TsaE minibinder, one substitution at a time: what each change does at the interface

The target is the tRNA threonylcarbamoyladenosine biosynthesis protein TsaE from Pseudomonadota, possibly a single domain of it.

Target sequence: MSRDRKLILNSLEKTKEIASEIADKITSISKDSAKIIFLKGDLGAGKTTLVKEILKFYGLSEPVTSPTFTIIEPYLIKNKKIYHIDLYRIENRKELEVLGIDEYSNESDSIIFIEWPERGEGFFKDCDLEIQLNHLSENSREVIIKNFSN

Starting binder, 91 residues: PFEAFREFLERAKRYIPEGADELREIIDEMMEAVDDPEAFIEPFRELRDNPKAKEQFQDAIIEAGPREFINALIPYPQPVRQKVFRLLGLR

Folding the sequences together gives this model.
Amino acid sequence: MSRDRKLILNSLEKTKEIASEIADKITSISKDSAKIIFLKGDLGAGKTTLVKEILKFYGLSEPVTSPTFTIIEPYLIKNKKIYHIDLYRIENRKELEVLGIDEYSNESDSIIFIEWPERGEGFFKDCDLEIQLNHLSENSREVIIKNFSN
Amino acid sequence: PFEAFREFLERAKRYIPEGADELREIIDEMMEAVDDPEAFIEPFRELRDNPKAKEQFQDAIIEAGPREFINALIPYPQPVRQKVFRLLGLR
């Protein structure tokens, strides 16, 4: 029976620790199409930081300057394509079409991290892993990874 | 290293309306600047300032392959990619 993974993130070291666990879980998924990871949580809950720590675990070697968020950021890490999509600012369907949001799920041997997946109804029906981040206090978050132990 | 974007542009030209001479000129400028990340931005500023050409380019991206467009930008520095997206109105 599947079980959720729940823990409290109160330090960068804890965030790095769970990022490595998530990265290992993603690697264990056997799938011919893109592996789709949903990140849910309010603004400032740590979704982007968690994705960046996961990317570092996969081998992203350069520091990323604090970028202005875009709808999609592509990465090529050790010949694997990884996409970081943030649907928070989507205003119209043409933006989704020009960026090809509906096309990435078919790319074999790739990973897609999606922040605010609820704003992309119709493009992403299901995910392989769902991560919920909740504020607990100024210095801590709760992370819940749905069905981590299946 | 920037060959994928040059190849994308050649494919995208197939989807440009017959009377879209201004867009064709802008794409030729992109082709000429494709190997220079700093010069690469200027044709996109021209698209921002020409809404009809910008829409025609967006339509060409949709037809030629949005995924290929995005992936062809991977070799460029992140600030360059972000500015391209902003200039195309993709935020």
């Amino acid at each position: 029976m599947s079980r959720d993974r729940k823990l409290i993130l109160n330090s960068l070291e804890k965030t790095k620790e769970i990022a490595s666990e998530i990265a290992d879980k993603i690697t264990s998924i056997s799938k011919d199409s893109a592996k789709i990871i949903f990140l849910k949580g309010d603004l400032g809950a740590g979704k982007t930081t968690l994705v960046k720590e996961i990317l570092k675990f996969y081998g992203l070697s350069e520091p990323v300057t604090s970028p202005t968020f875009t709808i999609i950021e592509p990465y090529l890490i050790k010949n694997k394509k990884i996409y970081h999509i943030d649907l928070y600012r989507i205003e119209n369907r043409k933006e989704l079409e020009v960026l090809g949001i509906d096309e990435y799920s078919n790319e074999s041997d790739s990973i897609i991290f999606i922040e605010w997946p609820e704003r992309g109804e119709g493009f992403f029906k299901d995910c392989d892993l769902e991560i919920q981040l909740n504020h607990l206090s100024e210095n801590s978050r709760e992370v819940i990874i749905k069905n981590f132990s299946n | 290293p920037f060959e994928a974007f040059r190849e994308f542009l050649e494919r995208a030209k197939r989807y440009i309306p017959e009377g879209a001479d201004e867009l064709r000129e802008i794409i030729d400028e992109m082709m000429e600047a494709v190997d220079d990340p700093e010069a690469f931005i200027e044709p996109f500023r021209e698209l921002r300032d020409n809404p009809k050409a910008k829409e025609q380019f967006q339509d060409a991206i949709i037809e030629a392959g949005p995924r290929e467009f995005i992936n062809a930008l991977i070799p460029y520095p992140q600030p360059v990619r972000q500015k391209v997206f902003r200039l195309l109105g993709l935020r």

Nothing here has been tested at the bench: the structures are computed, and so is every effect on binding.

The first variant carries three substitutions in the binder, E55K, Q58S and I70L, and together they are predicted to weaken binding badly. In the starting design, E55 on helix 4 forms a salt bridge with target K94, Q58 on the same helix rests against target V98, and I70 on helix 5 sits against target P74. The model can't place any of the three new side chains with confidence. A lysine at 55 would bring a positive charge towards the positive K94, which probably hurts, but the three changes came together and can't be separated. The starting design remains the working design.

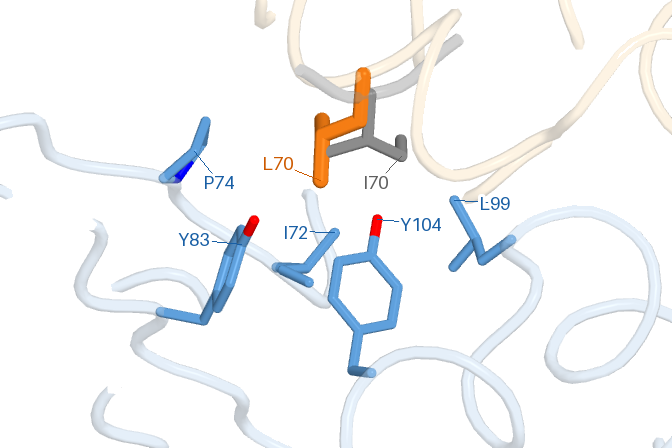
Close-up of I70L, with the old side chain in gray, the new one in orange and target residues I72, P74, Y83, L99 and Y104 in blue. Each close-up shows one of several predicted models, with close polar atoms joined by dashes; the text goes by what most predictions agree on, which may be fewer bonds.

I62L is a single substitution on binder helix 4, and it is predicted to be severely damaging. I62 lies against K94, E97 and V98 on a target helix, touching the two charged residues as well as the greasy valine. The leucine has no reliable position in the model. Isoleucine and leucine are equally hydrophobic and almost the same size, so polarity can't account for the drop. The branching of the side chain may matter, but the contacts alone don't settle it. I62 stays.

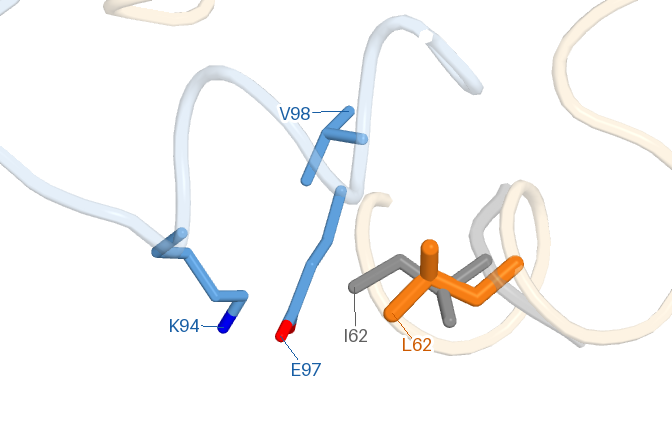
Close-up of I62L beside target residues K94, E97 and V98.

Next comes F85W, on binder helix 6. A large predicted loss follows. F85 packs on T70, in a loop of the target, and the model gives no trustworthy placement for the tryptophan. Both side chains are aromatic, but tryptophan is bulkier, so a plausible reading is that this spot has little room to spare. The working design keeps its phenylalanine.

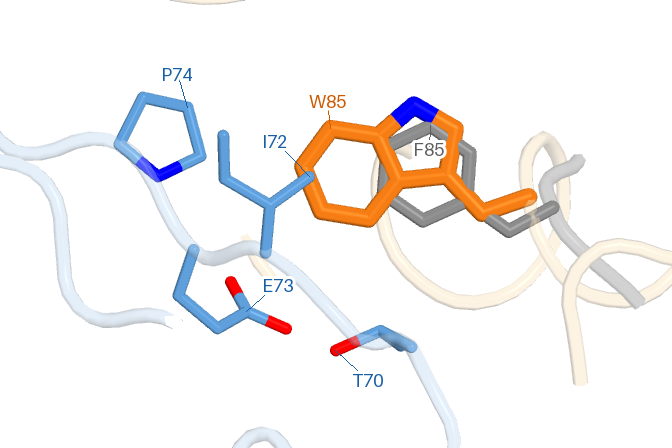
Close-up of F85W, drawn with target residues T70, I72, E73 and P74.

The same position is then changed to aspartate, F85D, and again binding is predicted to weaken severely. The contact at stake is the same one, F85 against target T70, and the aspartate isn't confidently placed either. Here the likely reason is simple: a small, negatively charged side chain can't replace the hydrophobic surface of a phenylalanine. F85 is retained.

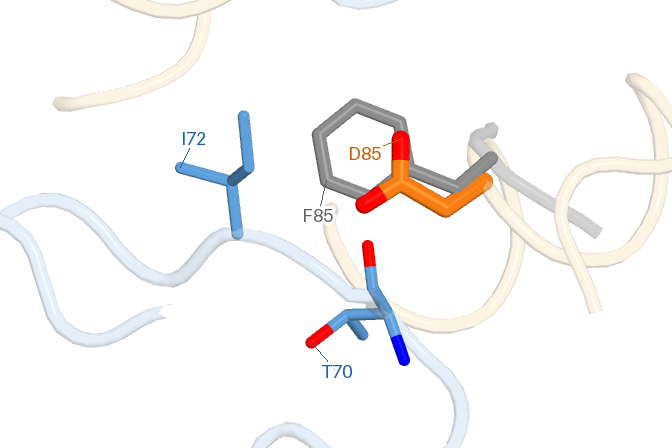
Close-up of F85D, with target residues T70 and I72.

I70V, on binder helix 5, is predicted to strengthen binding. I70 touches only target P74, whereas V70 touches both P74 and L99, the latter on a target helix. Nearby, binder F85 also picks up L99 and binder Q82 now packs on target E73, while the salt bridge between binder R91 and target E91 disappears. Valine is one carbon smaller than isoleucine and just as nonpolar, so it may let the two surfaces settle together more closely. V70 is carried forward into the working design.

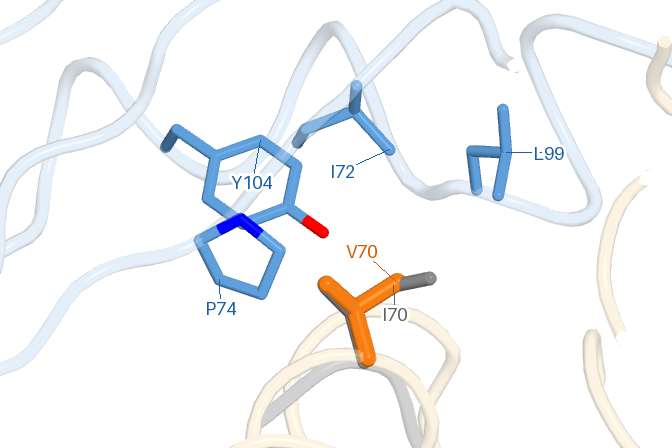
Close-up of I70V, with target residues I72, P74, L99 and Y104.

A variant with I62V and P66Y, measured against that new working design, is predicted to bind less well. I62 still covers target K94, E97 and V98, and P66, at helix 5, packs on target L99, G100 and E103. Neither replacement gets a confident position. Tyrosine is much larger than proline and brings a polar hydroxyl, so crowding near G100 is possible, but valine also trims the side chain at 62, and the pair can't be untangled. Neither change is kept.

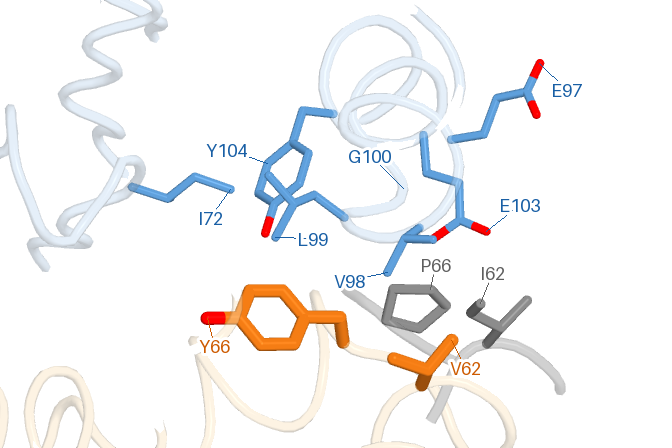
Close-up of P66Y and I62V, with target residues I72, E97, V98, L99, G100, E103 and Y104.

I62V returns in the next variant, this time paired with F85Y, and the predicted loss is large. By now F85 packs on target T70, I72 and L99, a wider footprint than it had at the start, and I62 holds its usual three contacts. Both new side chains are poorly resolved in the model. Tyrosine adds a polar hydroxyl to an otherwise similar ring, which may sit badly against I72 and L99, though how much of the damage belongs to each substitution is unknown. The working design is unchanged.

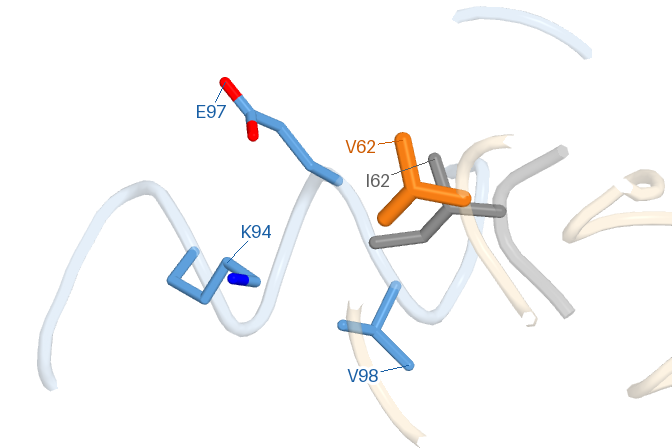
Close-up of I62V, with target residues K94, E97 and V98.

I62H, Q82R and L90I are tried together, and the combination is predicted to be severely damaging. I62 again covers K94, E97 and V98 on the target. Q82, on binder helix 6, packs on target T70 and E73 and hydrogen-bonds to E73, and L90, in the binder's C-terminal loop, packs on target V98 and L99. None of the replacements is placed with confidence. Histidine is more polar than isoleucine and probably suits V98 less well. An arginine at 82 would carry a charge opposite to E73's, so charge gives no obvious reason for a loss there. No single change can be blamed, and all three are dropped.

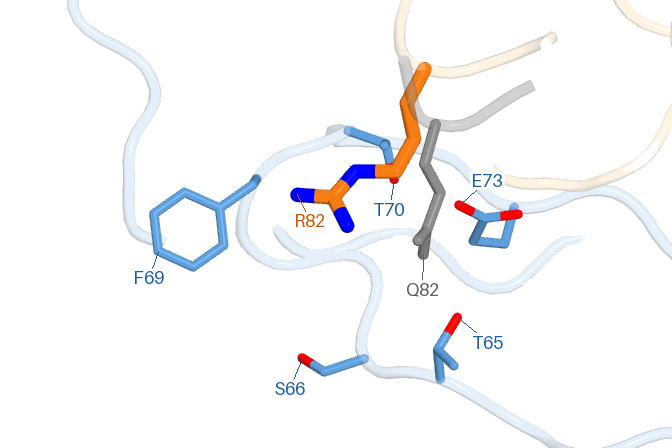
Close-up of Q82R, with target residues T65, S66, F69, T70 and E73.

F85W is repeated, now on the background that contains V70, and it is still predicted to weaken binding, though less drastically than before. The phenylalanine's contacts here are target T70, I72 and L99, and the tryptophan once more has no dependable pose. The extra bulk remains the most natural explanation, since the V70 background does not rescue it. F85 stays.

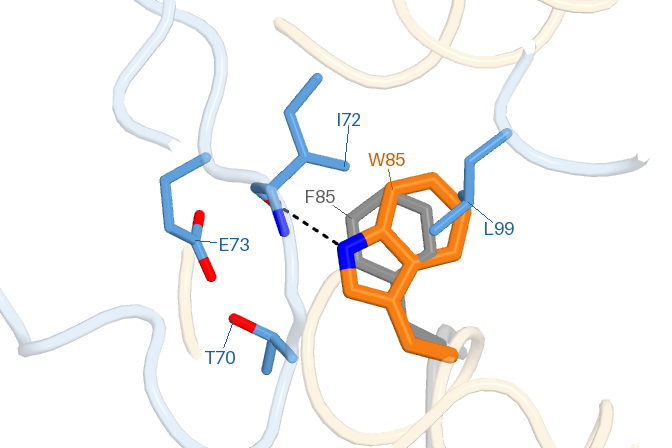
Close-up of F85W on the V70 background, with target residues T70, I72, E73 and L99.

Q78L, on binder helix 6, is predicted to be neutral. Q78 hydrogen-bonds to target T65 and Y75 and packs on T65 and E73; L78 keeps only the packing on E73. Elsewhere, binder R81 gains a salt bridge with target E62 and binder R91 one with target E91, while R81 leaves P74 and Q82 loses its hydrogen bond to E73. The new salt bridges may offset the lost hydrogen bonds. With no predicted advantage, the leucine is not adopted.

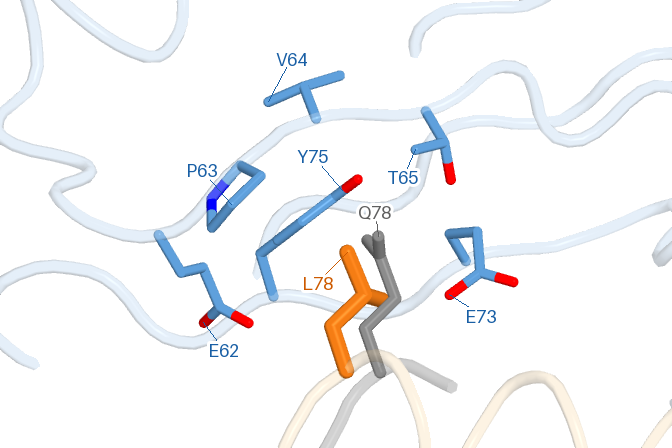
Close-up of Q78L, with target residues E62, P63, V64, T65, E73 and Y75.

Q58K on binder helix 4 and F69M on binder helix 5 arrive as a pair, and the result is a predicted gain. The local contacts hardly move: residue 58 rests on target V98 before and after, and residue 69 only grazes V98 in either form. The visible differences are farther away, where binder R91 forms salt bridges with target E91 and E95 and binder P66 loses its contact with E103. A lysine's long carbon chain can lie against a valine while its charge stays in water, which fits K58, but the contacts don't show which substitution helps. Both join the working design.

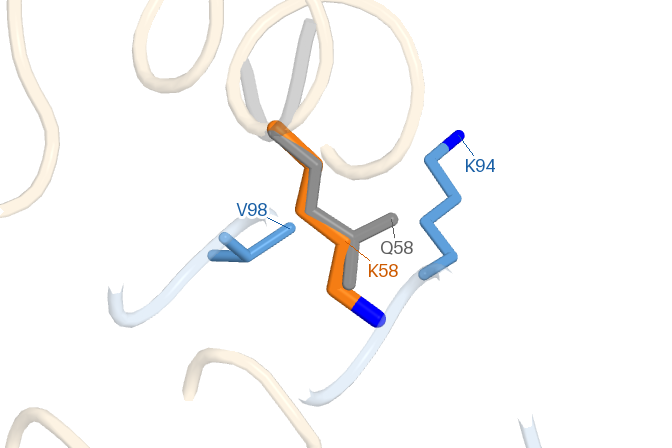
Close-up of Q58K, with target residues K94 and V98.

R67M, on binder helix 5, is predicted to be advantageous. The arginine's side chain hydrogen-bonds to the backbone of target E103, and it packs on E103, Y104 and E107. The methionine keeps the packing on E103 and Y104 but gives up that hydrogen bond. Around it, V70 gains target I72 and R81 gains a salt bridge with E62, while R81 leaves P74 and R91 loses E95. An uncharged, flexible side chain probably suits the aromatic ring of Y104, and that may outweigh the lost polar contact. M67 is carried forward.

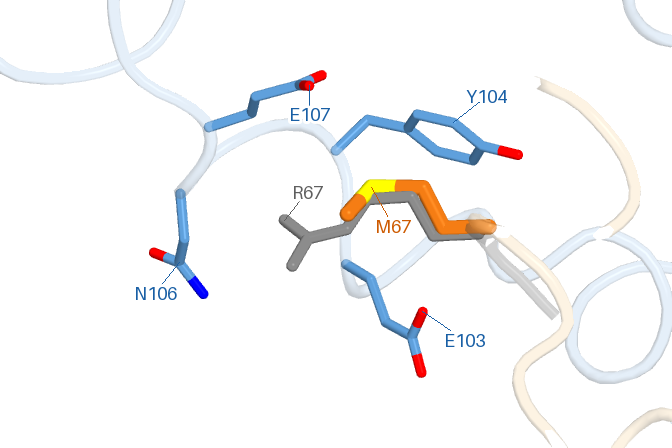
Close-up of R67M, with target residues E103, Y104, N106 and E107.

The variant with M31K, K83E and R91V is also predicted to strengthen binding. Residues 31 on helix 2 and 83 on helix 6 have no steady contact with the target in either form, so the interface change is at 91, in the C-terminal loop. There R91 only brushes target E95, whereas V91 packs on target F69 and T70. Binder L90 also gains E95 and R81 regains P74, at the cost of hydrogen bonds from Q78 to the backbone of P63 and from Q82 to T65. A small nonpolar side chain is a sensible partner for F69, though the other two substitutions may contribute in ways the contacts don't reveal. All three are kept.

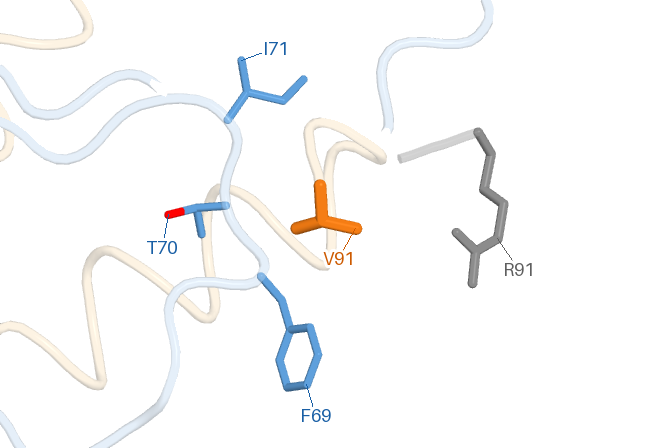
Close-up of R91V, with the old binder laid onto the new pose and target residues F69, T70 and I71.

L90K, next door in the same loop, is predicted to weaken binding. L90 packs on target E95, V98 and L99. K90 loses all of that and ends up near target R89, another positive charge. Other contacts shift too: Q78 and Q82 regain their hydrogen bonds to P63 and T65, V70 trades I72 for Y104, and R81 loses both its salt bridge with E73 and its packing on P74. Losing a hydrophobic contact and gaining a like-charge neighbor is the likeliest cause. L90 remains.

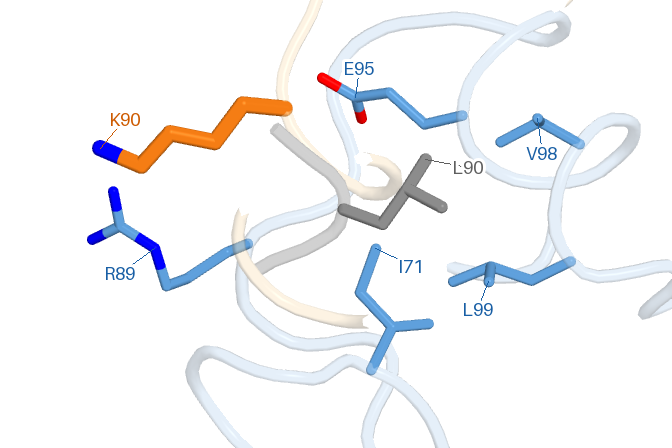
Close-up of L90K, with target residues I71, R89, E95, V98 and L99.

I62M and M67R, tried together, are predicted to be severely damaging. I62 still packs on target K94, E97 and V98. M67 makes a hydrogen bond from its own backbone to E103 and packs on E103, Y104 and E107. Neither new side chain has a confident pose. Putting arginine back at 67 reverses a substitution that was predicted to help, so some loss is unsurprising, but the share due to methionine at 62 can't be isolated. The working design stands.

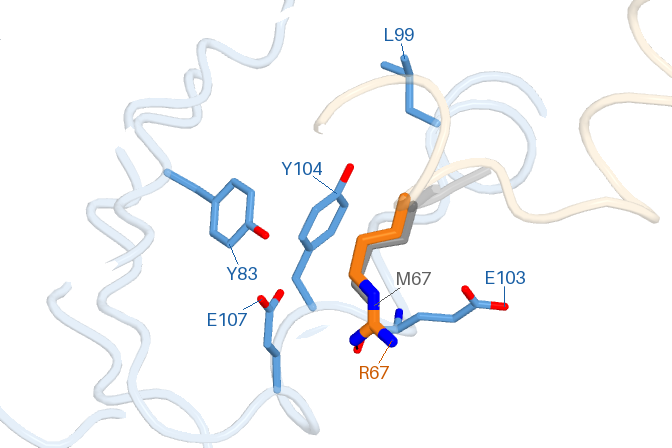
Close-up of M67R, with target residues Y83, L99, E103, Y104 and E107.

The best design overall is therefore the one that gained M31K, K83E and R91V on top of I70V, Q58K, F69M and R67M. It is predicted to bind far better than the starting design, and its modelled interface is confident.

Final binder: PFEAFREFLERAKRYIPEGADELREIIDEMKEAVDDPEAFIEPFRELRDNPKAKEQFKDAIIEAGPMEMVNALIPYPQPVRQEVFRLLGLV

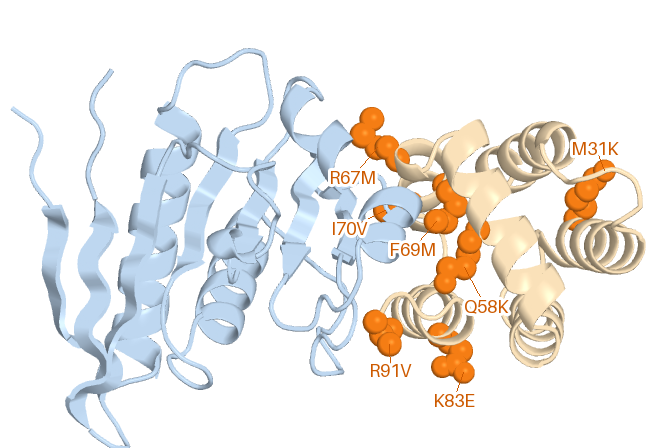
The whole final complex, with the target in pale blue, the binder in pale orange and the side chains that differ from the start as orange spheres.

Taken together, the predictions favor a binder that covers the target's V98 and L99 with nonpolar side chains. I62 is the most consistent position: leucine alone is predicted to be damaging, and valine, histidine and methionine each appear only in combinations that lose. F85 should stay phenylalanine, since tryptophan and aspartate each lose on their own and tyrosine loses in a pair. Position 90 wants leucine rather than lysine; isoleucine was seen only in a losing trio. At 70, valine is favored over isoleucine, and at 67, methionine over arginine. Valine at 91 and lysine at 58 look favorable, with less certainty because each came with other changes. Position 78 seems to accept either glutamine or leucine.

Around that core, acidic side chains at 55 and 59 pair with target K94, R81 pairs with E73, and N71 hydrogen-bonds to Y83. These are sensible contacts to preserve, although none has been tested by a substitution of its own. What the predictions advise against is charge at 85 or 90, extra bulk at 85, and any casual replacement of I62, even by a side chain that looks nearly the same.